A tryptophan on a strand of the gliding motility protein GldH, from Prolixibacteraceae, offers a broad aromatic surface amid polar and charged neighbours. A 72-residue minibinder meets this site with its first helix and pairs its second strand with a target strand through backbone hydrogen bonds.

Target sequence: MFEEYKTIDPAGWHKDSVASFTVEIQDVEPGHNLYMNIRNQGNYPNSNLWLFLEVQSPDGQVLTDTVEYTLAEKTGKWTGSGIGDLFDNQFLYRQNVRFEQAGEYRFLIRQGMRAKQLKGIHDIGLRVEKQK

Starting binder: NDDEVVIRLRIPKPEDPDYTPADLYHAIKPRVAAILAARGLDLDDYQRQMVVEPAGDGEHLILTIRQIRRAQ

Predicted complex (target, then binder):
């Protein structure tokens, strides 16, 4: 199981700033579930977050995705849970992924919102776990 | 079924060359909402995956927007 977080610059998440995760996959027989972890603060100005994802396989192949996650419900309540002004979310990114190659996979994540310096995202994380 | 709804739209390229995914989706969100509503579906029950491609004419973009039902 892989699970790591990157803390975003308190001044904001710049549009060119990349959160990078290197995941070693040694056992390719099981499927894997991939989760995006997002920890927002109460001052986050939007109800959603668009992300650019790039996944680099060990052989150099590149997959790109652009995804949107909901951080606040229609009522205005944050979807995340936690204590104080930090709200933890874990969103399914992909289910039952079959990695065809053992080796290092690099996940590169950038914010896709309009702001050049996006405030209110405290941490971005990736979770990769074997599917049972 | 309604677990995944794929919508493909052709739109003019924004004049601002620094447009973002949020800009593109904001521009077409009413159309996506209307397409889902016509099927009795609520936009807020879905998360989105979007692919952006040039249309080949230098003037338009092709947006492929996958609406994937959120886990509850």
């Amino acid at each position: 199981m892989f699970e790591e977080y990157k803390t975003i610059d308190p001044a904001g998440w710049h549009k060119d700033s990349v959160a990078s995760f290197t995941v070693e996959i040694q056992d390719v027989e099981p499927g894997h579930n991939l989760y995006m972890n997002i920890r927002n603060q109460g001052n986050y100005p939007n109800s959603n977050l668009w992300l650019f994802l790039e996944v680099q396989s060990p052989d150099g192949q590149v997959l790109t995705d652009t995804v949107e996650y909901t951080l606040a419900e229609k009522t205005g309540k944050w979807t995340g849970s936690g204590i104080g002004d930090l709200f933890d979310n874990q969103f399914l990114y992909r289910q039952n992924v079959r990695f065809e190659q053992a080796g290092e996979y690099r996940f590169l994540i950038r914010q896709g919102m309009r702001a050049k310096q996006l405030k209110g995202i405290h941490d971005i994380g990736l979770r990769v776990e074997k599917q049972k | 079924n309604d677990d995944e709804v794929v919508i493909r739209l052709r739109i003019p390229k924004p004049e601002d060359p620094d447009y973002t995914p949020a800009d593109l989706y904001h521009a077409i969100k009413p159309r996506v909402a209307a397409i889902l509503a016509a099927r009795g579906l609520d936009l807020d029950d879905y998360q989105r995956q979007m692919v952006v491609e040039p249309a080949g004419d230098g003037e338009h973009l092709i947006l492929t927007i996958r609406q994937i039902r959120r886990a509850q």

Every structure and binding outcome here is computed rather than measured. Each step mutates the parent, meaning the best binder so far.

Step 1. Do Asp23→Glu and Arg48→Met together disrupt the binder's association with the target?

Result: Yes, predicted association is severely disrupted. In the parent, helix residue Asp23 forms a salt bridge with target Arg114, and strand residue Arg48 forms another with target Glu68. Methionine cannot supply that charge, but the variant has no reliable placement, and neither mutation can be blamed alone.

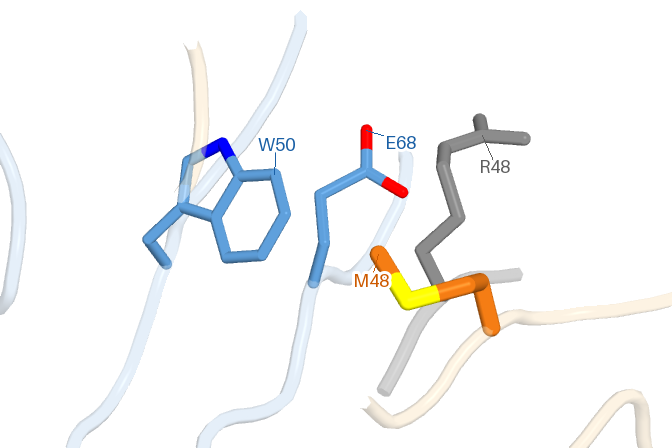
Binder Arg48→Met is shown near target Trp50 and Glu68, with the old side chain gray, the new one orange and target residues blue. In every panel, a dashed line is a polar contact in that particular model; some don't hold up in repeat predictions, and the text doesn't count them.

Step 2. What is the expected outcome of Arg70→Glu relative to the parent?

Result: Likely impaired. This binder loop arginine rests against target Thr70 and pairs with target Glu73. The variant's position is uncertain, though glutamate would plausibly turn that attraction into repulsion.

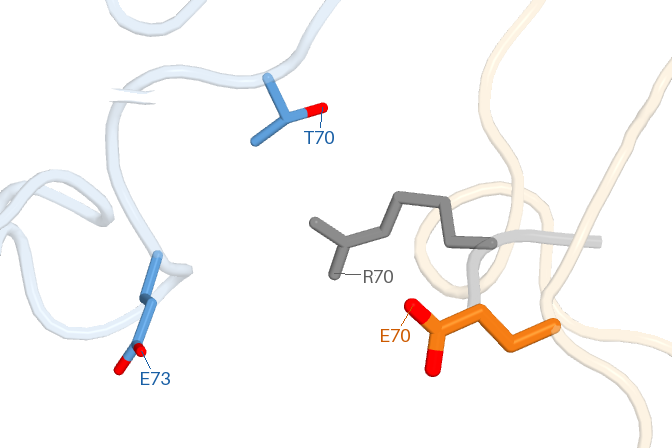
Binder Arg70→Glu appears beside target Thr70 and Glu73.

Step 3. Does Met50→Val help, hurt, or make no difference?

Result: It helps predicted binding and is carried forward. Both strand residues touch target Trp50 and share a backbone hydrogen bond with target Thr66. Valine favors strands and may let the binder settle differently: its Ala22 now reaches target Trp50 and its Gln47 bonds to target Leu92, while its Pro21 leaves target Trp50 and Phe52.

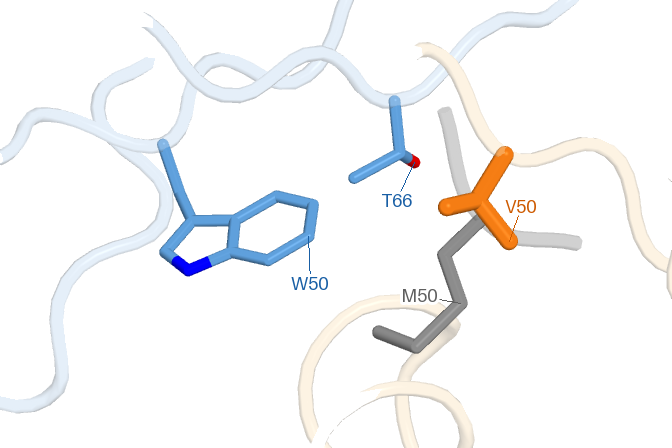
Binder Met50→Val is shown with target Trp50 and Thr66.

Step 4. Does Gln47→Ile disrupt association?

Result: Yes, modelled association is severely disrupted. On the binder's second strand, glutamine lies against target Tyr69 and hydrogen-bonds to the backbone of target Leu92. Isoleucine's side chain cannot make that bond, which may explain why no convincing complex emerges.

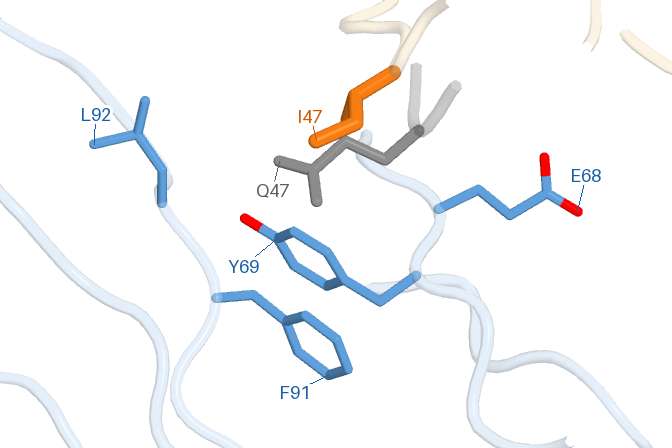
Binder Gln47→Ile appears among target Glu68, Tyr69, Phe91 and Leu92.

Step 5. How is Pro21→Ile expected to compare with the parent?

Result: Likely much impaired. This helix proline touches target Thr66, whereas the variant cannot be placed with confidence. The compact, rigid ring may shape the helix in a way isoleucine cannot.

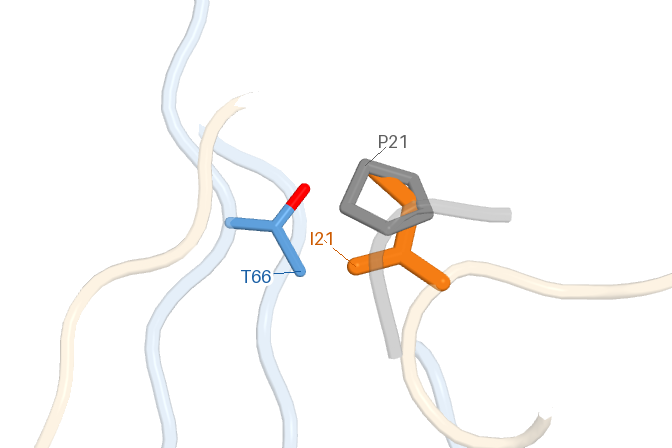
Binder Pro21→Ile is shown beside target Thr66.

Step 6. Is Arg48→Ser helpful, harmful, or neutral?

Result: Very harmful to predicted binding. The parent's arginine lies against target Trp50 and Glu68, forming a salt bridge with the latter. Serine probably lacks both the reach and the charge, and its contacts remain unresolved.

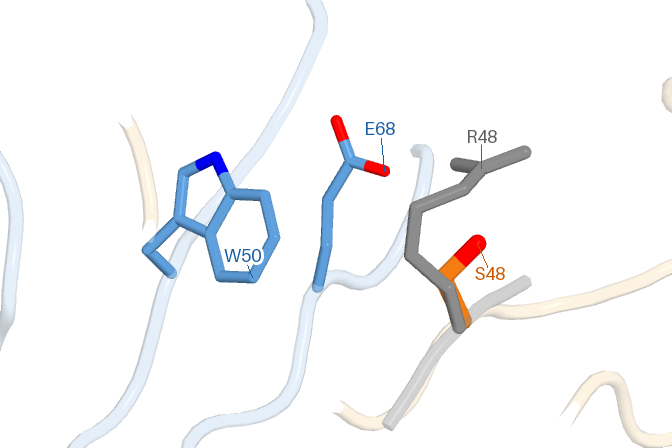
Binder Arg48→Ser appears with target Trp50 and Glu68.

Step 7. Does Ala22→Leu disrupt association?

Result: Yes, computed association suffers greatly. The small helix alanine sits against target Trp50. Leucine is also hydrophobic but yields no dependable arrangement, perhaps because it projects too far for this space.

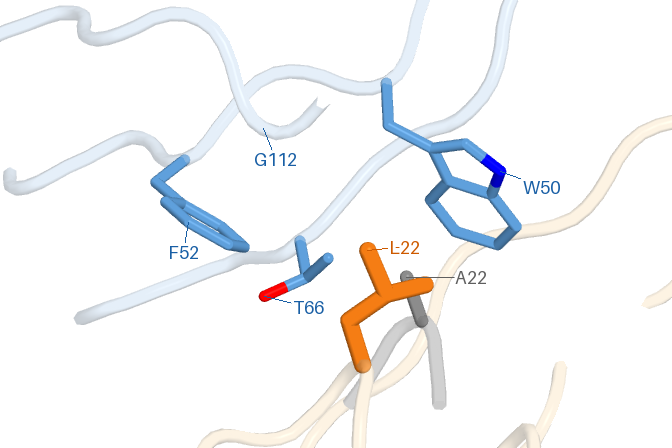
Binder Ala22→Leu is shown near target Trp50, Phe52, Thr66 and Gly112.

Step 8. What binding outcome is expected from Arg48→Val?

Result: Likely impaired relative to the parent. Valine preserves the backbone hydrogen bond to target Glu68 but loses the salt bridge and the packing against target Trp50 and Glu68. Binder Arg70 also trades its bridge to target Glu73 for a hydrogen bond to target Thr70. Strand pairing apparently cannot make up for arginine's side chain.

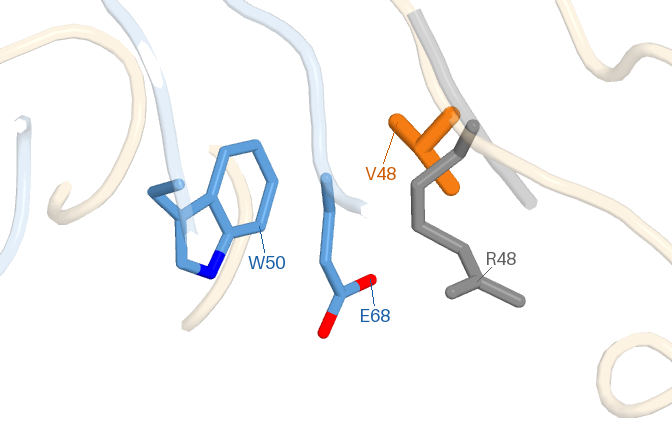
Binder Arg48→Val appears beside target Trp50 and Glu68.

Step 9. Does Tyr25→Arg help, hurt, or change nothing?

Result: It hurts predicted binding badly. The helix tyrosine leans on target Trp50, and the variant finds no clear docking position. A flexible, charged side chain is probably a poor substitute for that aromatic contact.

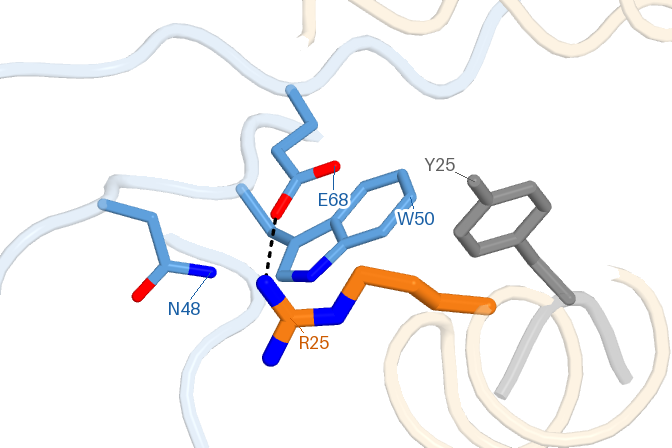
Binder Tyr25→Arg is shown with target Asn48, Trp50 and Glu68.

Step 10. Does Gln49→Ser disrupt association?

Result: No, predicted association is strongly promoted, and this variant becomes the parent. The strand glutamine touches target Val67 and Tyr93 and bonds to the latter's backbone. Serine instead hydrogen-bonds to target Asp65, while binder Arg66 comes against target Arg94. A shorter polar side chain may fit better where the strands meet.

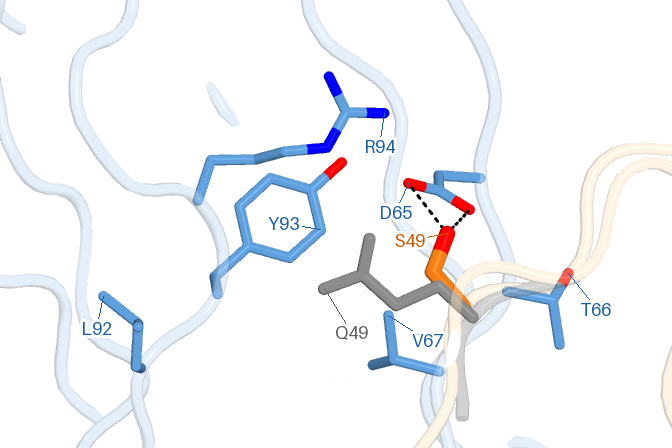
Binder Gln49→Ser appears near target Asp65, Val67, Tyr93 and Arg94.

Step 11. How are Ala22→Pro and Gln47→Asn together expected to compare with the parent?

Result: Likely improved, and both are carried forward. In the helix, proline keeps alanine's contact with target Trp50 and adds target Phe52 and Thr66. On the strand, asparagine still touches target Tyr69 but hydrogen-bonds to target Thr70, backbone included, in place of target Leu92. Either compact packing or the new bonds could account for the gain.

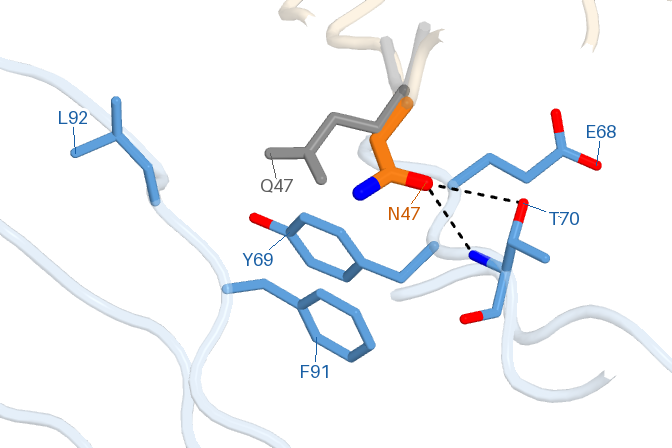
Binder Gln47→Asn is shown among target Glu68, Tyr69, Thr70, Phe91 and Leu92.

Step 12. Are Ser49→Asn and Val51→Leu together helpful, harmful, or neutral?

Result: Neutral in the prediction, so the parent stays. Asparagine exchanges serine's bond to target Asp65 for contacts with target Val67 and Tyr93, including a bond to the tyrosine's backbone. Further along the strand, valine rests on target Asp65, whereas leucine only grazes it and target Thr64. Gains and losses may cancel.

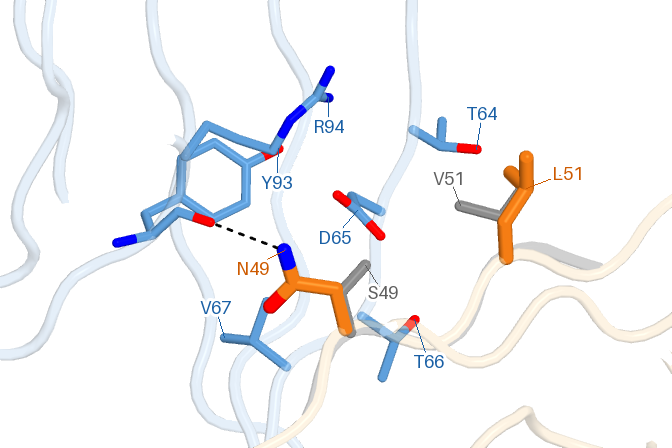
Binder Ser49→Asn and Val51→Leu appear near target Thr64, Asp65, Val67 and Tyr93.

Step 13. Does Asp23→Tyr disrupt association?

Result: No, modelled association is essentially unaffected, and the parent is retained. The salt bridge to target Arg114 disappears, and tyrosine finds no lasting partner. That bridge may be dispensable, or offset by new contacts such as binder Ile68 against target Leu92.

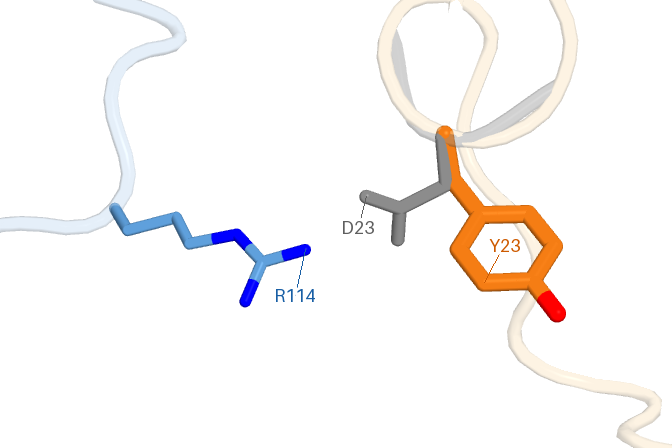
Binder Asp23→Tyr is shown beside target Arg114.

Step 14. What is the expected outcome of Arg70→Met?

Result: Likely much impaired, with no trustworthy bound arrangement. Methionine retains much of arginine's length but cannot form the salt bridge to target Glu73. Together with the glutamate variant, this suggests that positive charge matters in this binder loop.

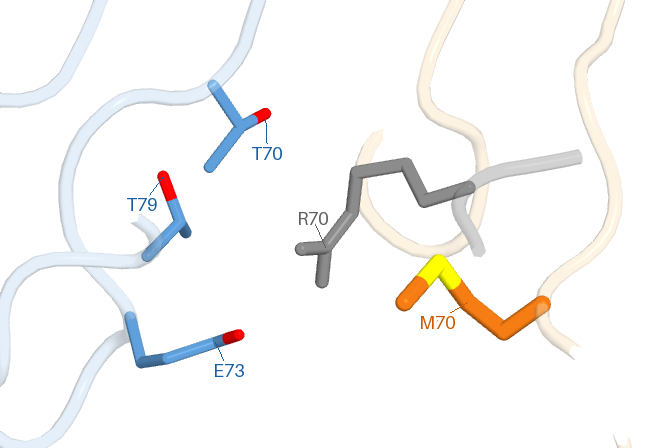
Binder Arg70→Met is laid onto the parent's pose near target Thr70, Glu73 and Thr79.

Step 15. Does Arg66→Asp help, hurt, or make no difference?

Result: It hurts predicted binding greatly. This arginine on the binder's third strand lies near the like charge of target Arg94, so an acid might seem attractive. Yet the variant has no reliable placement, and the contacts do not explain why.

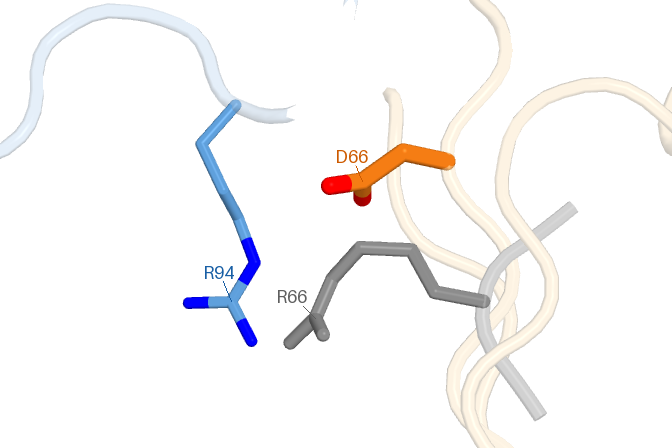
Binder Arg66→Asp is overlaid on the parent's pose beside target Arg94.

Step 16. Do Ser49→Val and Ile68→Tyr together disrupt association?

Result: Yes, predicted association is weakened. Valine touches target Asp65 and Val67 but lacks serine's hydrogen bond. On the third strand, tyrosine, like isoleucine, merely brushes target Leu92 and Tyr93. Binder Asn47 also loses a bond to target Thr70. The lost polar contacts may be responsible, though neither mutation is tested alone.

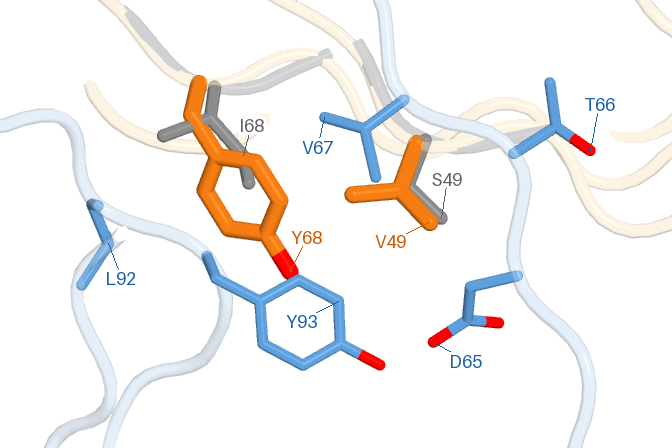
Binder Ser49→Val and Ile68→Tyr appear with target Asp65, Val67, Leu92 and Tyr93.

The best design carries Ala22→Pro, Gln47→Asn, Gln49→Ser and Met50→Val. It is predicted to bind far better than the start, with a confidently modelled interface.

Final binder: NDDEVVIRLRIPKPEDPDYTPPDLYHAIKPRVAAILAARGLDLDDYNRSVVVEPAGDGEHLILTIRQIRRAQ

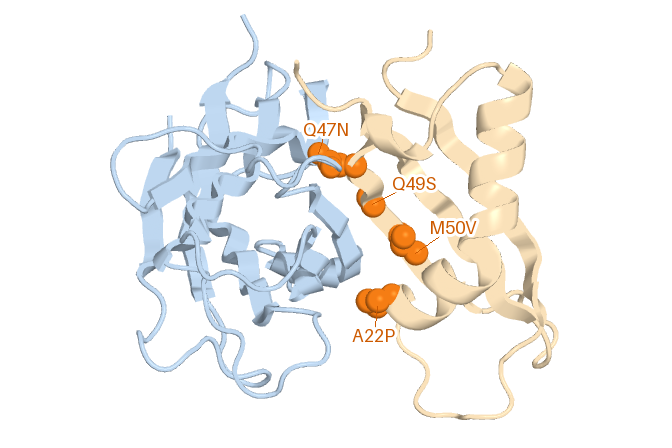
The whole final complex shows the target in pale blue, the binder in pale orange and side chains that differ from the start as orange spheres.

Against this target, the predictions favor compact or aromatic side chains around target Trp50, Phe52 and Thr66, supplied by binder Pro21, Pro22, Tyr25 and Val50. Along the paired strand, they favor short polar residues at binder positions 47 and 49, able to hydrogen-bond to target Thr70 and Asp65. They also favor arginines at binder positions 48 and 70, facing target Glu68 and Glu73, whereas the acid at binder position 23 appears replaceable.

The predictions argue against larger branched side chains at binder positions 21 and 22, a hydrophobic residue at 47, arginine in place of the ring at 25, and loss of positive charge at 48 or 70. They also disfavor aspartate at binder position 66, however inviting the nearby target Arg94 looks.